Interviewer: The target is a bacterial carrier domain-containing protein, with this sequence: MNKKKFLNEIEEIIEVDAETLSGDELLEDLEDWDSLAVMGFIAMVDRQFSMTLDAEKIGQCKSVNDLCGLLGDKVSK

The starting design is this antibody Fv: VH: EVQLQESGAELVRPGTSVKMSCKAAGYTFTDHAIGWVKQRPGHGLEWIGDIYPKDGEINYNEKFKGKATLTADTSSSTAYMQLSSLTSEDSALYYCARQLGIRIDAFDYWGQGTLVTVSA VL: DIVMTQSPASLSASVGETVTITCRASENVIKYLTWYQQKQGKSPQLLVYNAKNLAEGVPSRFSGSGSGTQFSLKINSLQPEDFGSYYCQHDVDDPLTFGTGTKLEIK

Co-folded model of the target and the binder:
């Protein structure tokens, strides 16, 4: 999945307009990045990539780019 | 009104190069990527690559790396594609097309196509 | 690469009929599926993007549906101007790939 599509999936989870995220945003500054959003992200990653992420690793992320980093090379630039 | 005007048909010999152009009008050239698509009978449509004129970022289909070179000139609102080391497999109709948006790589406007014929 | 397979490869239909063309992806493309129409001797034209969104100026008799790996384009009340070839395309990841095409002919 290319990065712009991955950002779009996150935009849909937190219900913001497309092209809102660049990746540099801090998760703490995203008001709608809450526990429901975290569960939605885990479900999306499991569905799209067959990967099981735990909430602890997600909670260690500081930026949207850190979320991309959890997927390694499954998210291309 | 959005328009993409491609350069005229090319008749060229094997082993040479060709450079075609795609002049954009009717929108802000730097706001949309330009993609290139090859069409041949029996092979359908093949995506070659795209270029985003705002920052010059280019994505190539791996199949066309080393064959195609994409450039853009923002001062003239023109995208270019050069094909190198031409063979008969490069004989095709080549389209330039505008991408709809940053999140959507669908092509909303297409040029008329540049026919390339490679003949000995 | 994600392989996009369309069916049928060709079909004949009469004006006023409803037809459905299908597109299958070899991998999950989520909603990132586009439909184009190409009339004989013309450039492709965008019909539908993101599986279900009609492009500007496209008649409401066209509709897209599906997600994941199975997609359909439906044309209600077929008109004479609808004959030509139809292609699906995904844009979930590089390389972008097109479907094998469906030729729609008048009966």
């Amino acid at each position: 999945m290319n990065k712009k599509k991955f950002l779009n999936e996150i935009e849909e989870i937190i219900e913001v307009d497309a092209e809102t995220l660049s990746g540099d945003e801090l998760l703490e500054d995203l008001e709608d990045w809450d526990s429901l959003a975290v569960m939605g992200f885990i479900a999306m990653v499991d569905r799209q990539f067959s990967m099981t992420l735990d909430a602890e690793k997600i909670g260690q992320c500081k930026s949207v780019n850190d979320l991309c980093g959890l997927l390694g090379d499954k998210v291309s630039k | 009104e959005v328009q993409l005007q491609e350069s005229g048909a090319e008749l060229v010999r094997p082993g040479t190069s060709v450079k075609m152009s795609c002049k954009a009008a009717g929108y802000t050239f730097t706001d949309h990527a330009i993609g290139w698509v090859k069409q041949r009978p029996g092979h359908g449509l093949e995506w070659i690559g795209d270029i985003y004129p705002k920052d010059g970022e280019i994505n190539y289909n791996e199949k066309f790396k080393g064959k195609a070179t994409l450039t853009a000139d923002t001062s003239s609102s023109t995208a270019y594609m050069q094909l190198s080391s031409l063979t008969s497999e490069d004989s095709a109709l080549y389209y330039c097309a505008r991408q709809l948006g940053i999140r959507i790589d669908a092509f909303d406007y297409w040029g008329q196509g540049t026919l390339v014929t490679v003949s000995a | 690469d994600i392989v996009m397979t369309q069916s049928p490869a060709s079909l004949s239909a009469s004006v006023g009929e409803t037809v459905t063309i299908t597109c299958r992806a070899s991998e999950n493309v989520i909603k990132y599926l586009t439909w184009y129409q190409q009339k004989q001797g013309k450039s492709p034209q965008l019909l539908v993007y993101n599986a279900k969104n009609l492009a500007e100026g496209v008649p409401s008799r066209f509709s897209g549906s599906g997600s994941g790996t199975q997609f359909s384009l439906k044309i209600n009340s077929l008109q004479p101007e609808d004959f030509g070839s139809y292609y699906c395309q995904h844009d979930v990841d590089d390389p972008l790939t097109f479907g094998t095409g469906t030729k729609l002919e008048i009966k």

Designer: All structures and binding outcomes here are computed predictions, with no experiment behind them.

Interviewer: Numbering sequentially along each chain, what does heavy-chain I104M do in CDR-H3?

Designer: It is predicted to impair binding. The isoleucine only grazes target K5, yet with methionine the complex cannot be modelled reliably. So marginal a contact does not explain the loss. Isoleucine stays.

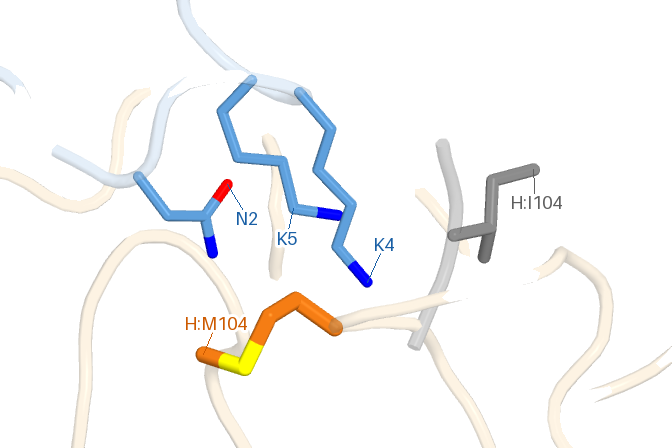
Heavy-chain I104M is laid onto the earlier pose near target N2, K4 and K5, with the old side chain gray, the new one orange and target residues blue. In every panel, a dashed line is a polar contact in that particular model; only those that persist from model to model count as bonds in the text.

Interviewer: What about light-chain D94Y, in CDR-L3?

Designer: Predicted binding is about the same. The aspartate just brushes target N2, whereas tyrosine rests against it and hydrogen-bonds to target K4. The added contacts bring no clear benefit, so the starting design is kept.

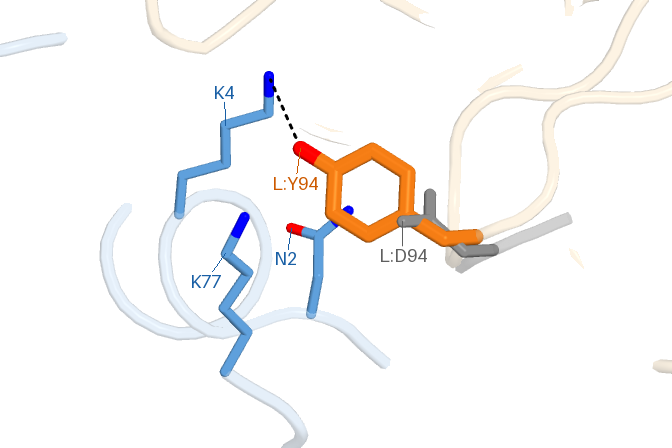
Light-chain D94Y is shown with target N2, K4 and K77.

Interviewer: How does heavy-chain R103D fare?

Designer: The calculation disfavors it. This CDR-H3 arginine lies against target K4, L7, N8 and E19, forms a salt bridge with E11 and hydrogen-bonds to the L21 backbone, while its own backbone bonds to target K5. Aspartate yields no dependable pose, probably because it is too short for those contacts and would repel E11. Arginine remains.

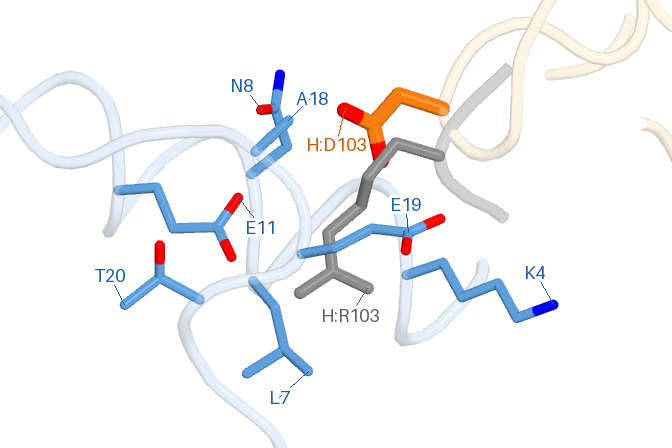
Heavy-chain R103D appears among target K4, L7, N8, E11 and E19.

Interviewer: And next door, heavy-chain I102K?

Designer: That is a predicted gain, and it becomes the best design so far. Lysine keeps the backbone hydrogen bond to target E19 but loses isoleucine's packing against it. A positive charge may suit that acidic neighbor, although no salt bridge appears.

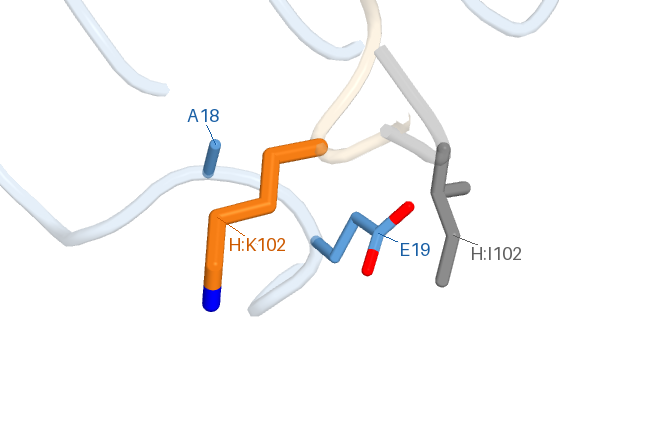
Heavy-chain I102K is shown by target A18 and E19, with the old binder laid onto the new pose.

Interviewer: What happens when light-chain I30G and D93N are added together?

Designer: They are predicted to strengthen binding greatly, and both carry forward. In CDR-L1, isoleucine lies against target M1 and Q48, while glycine only skims Q48. In CDR-L3, asparagine keeps aspartate's packing with target M1 but drops its hydrogen bonds to the M1 backbone and S76.

Elsewhere, light-chain D94 gains a hydrogen bond to target N2, light-chain K31 loses a salt bridge to target E9, and light-chain Y32 loses a hydrogen bond to target N8. These shifts, mostly losses, do not explain the gain, and neither change can be credited alone.

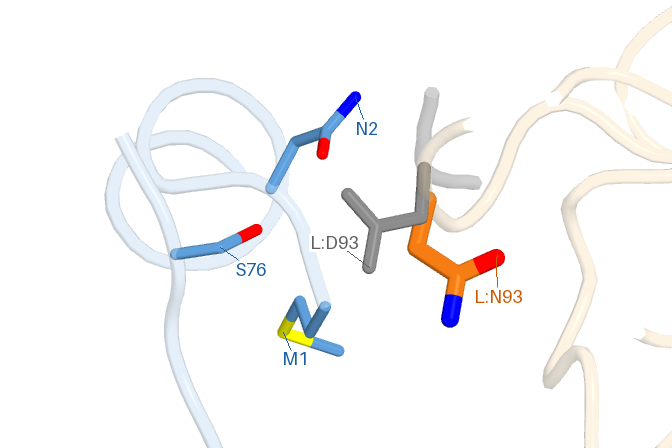
Light-chain D93N is shown with target M1, N2 and S76.

Interviewer: What does light-chain Y32R do to that design?

Designer: It brings a large predicted loss and is dropped. The CDR-L1 tyrosine leans on target K5 and hydrogen-bonds to the K5 backbone and to E9. With arginine, the binder's placement is uncertain. Arginine could in principle pair with E9, but putting a positive charge in place of a ring beside K5 may cost more.

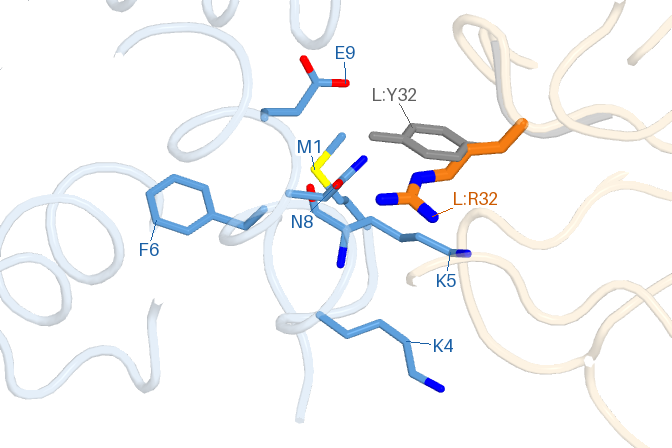
Light-chain Y32R is laid onto the earlier pose near target K5, N8 and E9.

Interviewer: How about light-chain D91S with V92P, both in CDR-L3?

Designer: The pair is strongly disfavored by the calculation and is not kept. The aspartate sits against target K5 in a salt bridge, and the valine contacts target M1 and makes a backbone-to-backbone hydrogen bond with N2. The variant has no trustworthy pose. Serine lacks the charge, and proline constrains the backbone and lacks an amide hydrogen, so either could be responsible.

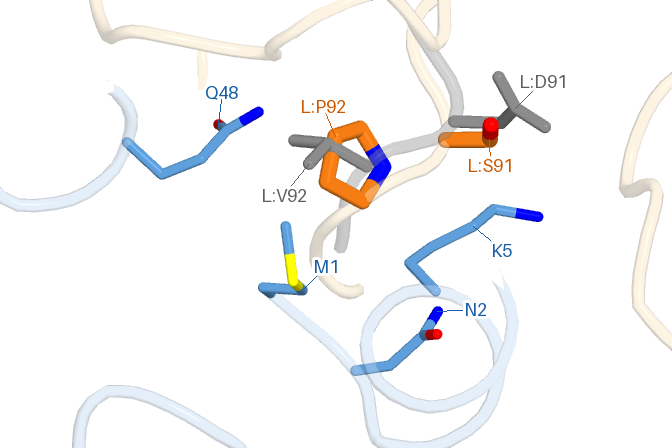
Light-chain D91S and V92P appear with target M1, N2, K5 and Q48.

Interviewer: And light-chain Y32G?

Designer: It is predicted to weaken binding sharply, so tyrosine stays. No convincing complex emerges. Glycine has no side chain to cover target K5 or reach E9, which suggests that losing the tyrosine is costly even when no charge is introduced.

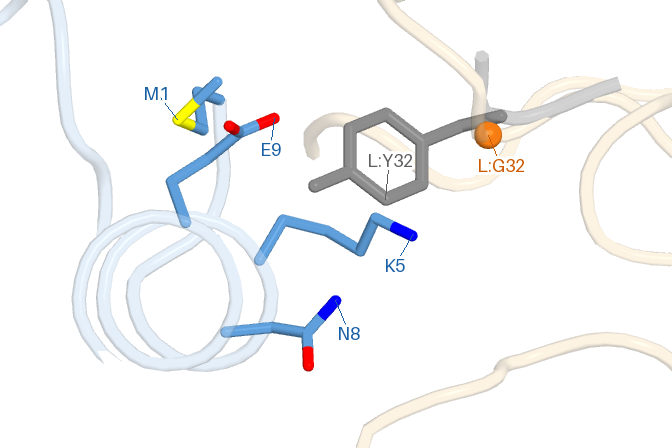
Light-chain Y32G is shown beside target M1, K5, N8 and E9.

Interviewer: What comes of heavy-chain R103K?

Designer: A large predicted loss, and arginine is retained. Lysine preserves the salt bridge to target E11, the backbone bond to K5 and packing with N8 and E19. It gives up contact with target K4 and L7 and the bond to the L21 backbone. Charge alone seems insufficient, since arginine's flat guanidinium group also offers more surface and hydrogen-bond donors.

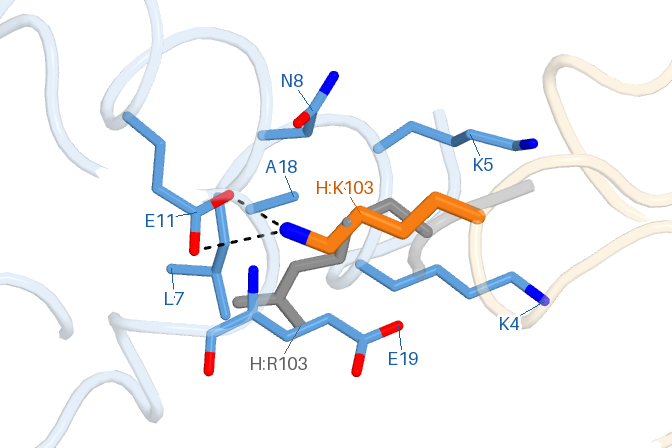
Heavy-chain R103K appears among target K4, K5, L7, N8, E11 and E19.

Interviewer: How does light-chain N93P compare with the best design so far?

Designer: It is predicted to impair binding severely and is set aside. Asparagine rests against target M1, while the proline variant cannot be placed with confidence. Proline may distort the stretch of CDR-L3 that meets target M1 and N2.

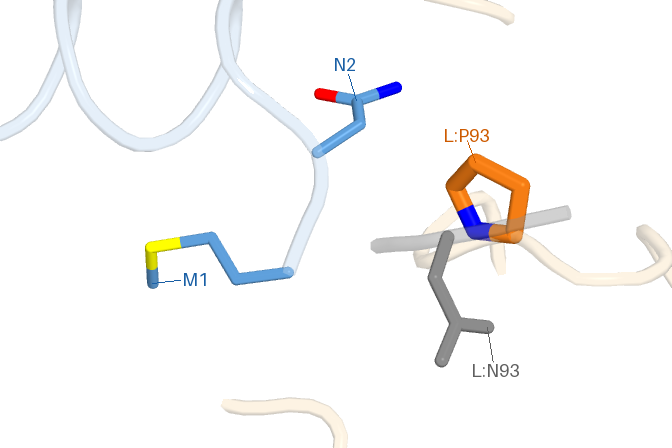
Light-chain N93P is shown with target M1 and N2.

Interviewer: What about light-chain V92I?

Designer: The calculation favors it, making this the best design so far. Like valine, isoleucine contacts target M1 and keeps the backbone-to-backbone bond with N2. Its extra carbon may fit the methionine more snugly, though the unchanged contacts cannot establish that.

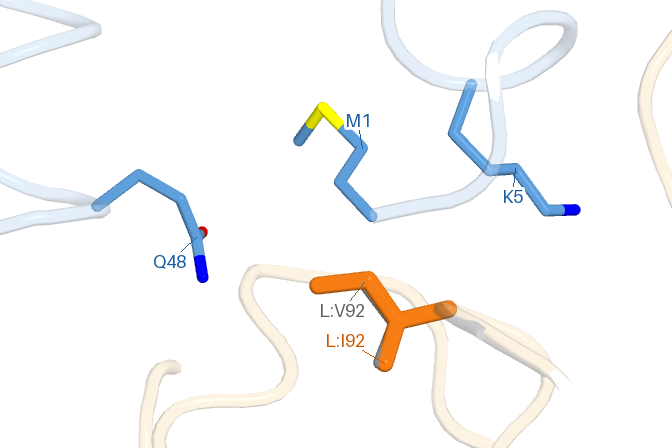
Light-chain V92I appears near target M1, K5 and Q48.

Interviewer: With that isoleucine in place, what does light-chain Y32R do?

Designer: Again it is predicted to weaken binding greatly. Tyrosine here lies against target K5 and hydrogen-bonds to E9, and arginine leaves the pose unresolved. The preference for tyrosine appears to persist, and it stays.

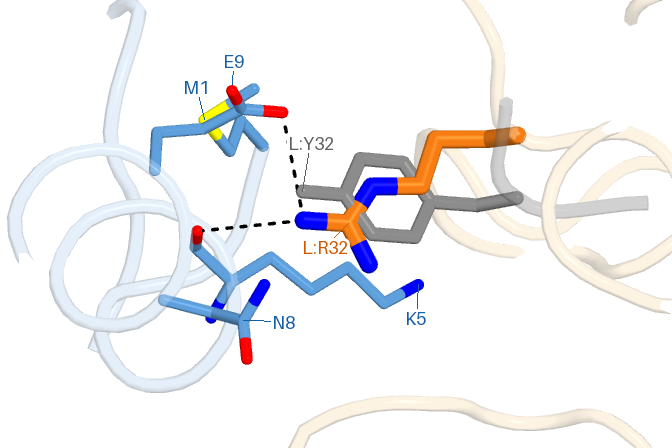
Light-chain Y32R is shown with target M1, K5, N8 and E9.

Interviewer: Back in CDR-H3, how does heavy-chain D105E fare?

Designer: It gives a predicted loss, so aspartate is kept. Both acids form salt bridges with target K4 and K5, but glutamate trades packing against K4 for a hydrogen bond to N2. Light-chain D94 loses its own bond to target N2. Meanwhile, heavy-chain K102 picks up packing and a backbone bond with target E19, and light-chain Y32 bonds to target N8. Despite these additions, the longer acid may fit the lysines less well.

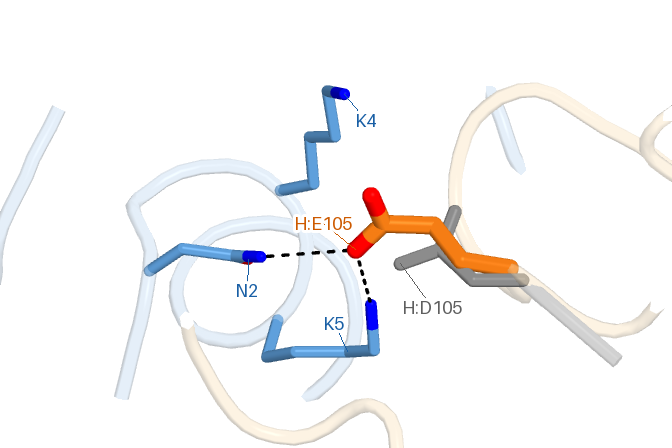
Heavy-chain D105E appears beside target N2, K4 and K5.

Interviewer: And heavy-chain L100K, in the same loop?

Designer: That is disfavored by the calculation, and leucine remains. Neither residue holds a lasting contact with the target. Heavy-chain K102 gains packing and a backbone bond with target E19, while heavy-chain D105 loses its packing with target K4. The effect is probably indirect, perhaps through the loop's shape.

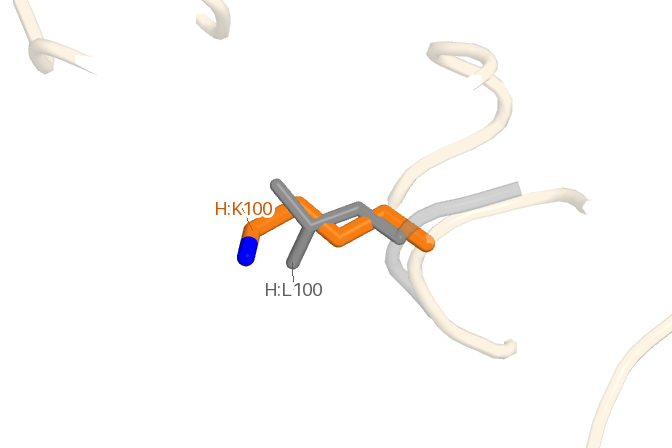
Heavy-chain L100K is shown with no target residue close enough to draw.

Interviewer: What does heavy-chain R103Y do?

Designer: It is predicted to impair binding greatly and is not adopted. Tyrosine retains packing with target K4 and E19 and the backbone bond to K5, but loses L7, N8, the E11 salt bridge and the L21 bond. Heavy-chain D105 also loses packing with target K4, and light-chain D94 a hydrogen bond to target N2. A neutral ring apparently cannot replace arginine's charge and reach.

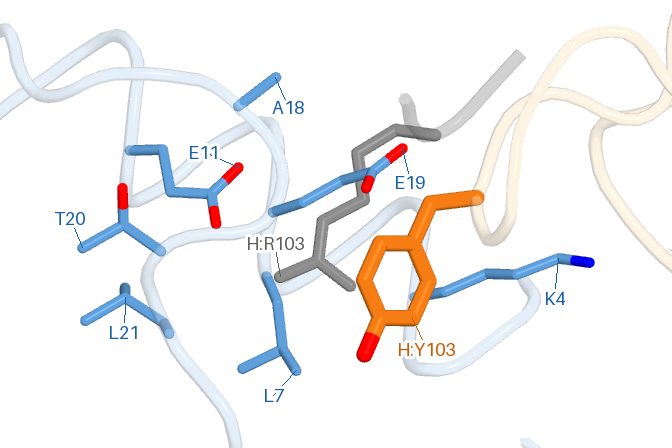
Heavy-chain R103Y appears among target K4, L7, E11, E19 and L21.

Interviewer: Which design is best overall?

Designer: The one carrying heavy-chain I102K and light-chain I30G, V92I and D93N. It is predicted to bind far better than the start, with a confidently modelled interface. Its sequence is: VH: EVQLQESGAELVRPGTSVKMSCKAAGYTFTDHAIGWVKQRPGHGLEWIGDIYPKDGEINYNEKFKGKATLTADTSSSTAYMQLSSLTSEDSALYYCARQLGKRIDAFDYWGQGTLVTVSA VL: DIVMTQSPASLSASVGETVTITCRASENVGKYLTWYQQKQGKSPQLLVYNAKNLAEGVPSRFSGSGSGTQFSLKINSLQPEDFGSYYCQHDINDPLTFGTGTKLEIK

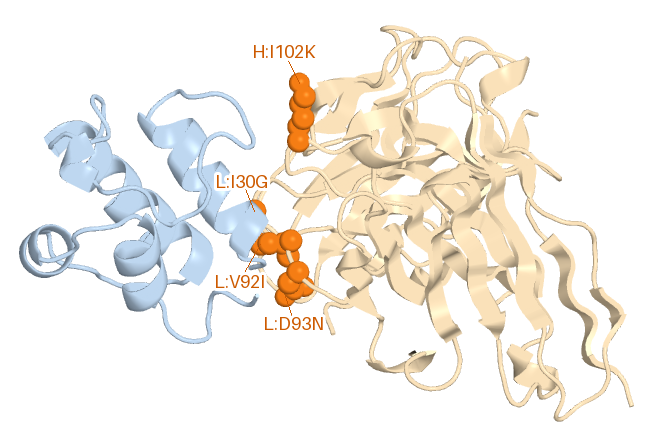
The whole final complex shows the target in pale blue and the binder in pale orange, with side chains that differ from the start as orange spheres.

Interviewer: What does this target want from a binder?

Designer: The predictions favor matching both the charges and the shape of its first helix. Arginine at heavy-chain 103 spans target K4, L7, N8, E11, E19 and L21, and aspartate, lysine and tyrosine all fall short. Aspartate at heavy-chain 105 meets target K4 and K5, and tyrosine at light-chain 32 covers target K5 and bonds to E9. Light-chain D91 and K31 add salt bridges to target K5 and E12, respectively, though neither is changed alone.

At the target's N-terminus, the calculation prefers isoleucine to valine at light-chain 92, against target M1. Light-chain N93 also contacts that methionine, light-chain D94 bonds to target N2, and light-chain N28 bonds to target R47 and Q48. Lysine is favored at heavy-chain 102, and light-chain G30 and N93 are favored as a pair.

The predictions argue against proline in this stretch of CDR-L3, arginine or glycine at light-chain 32, a longer acid at heavy-chain 105, and lysine at heavy-chain 100 or methionine at 104, even though the original residues at those last two positions make little or no contact with the target.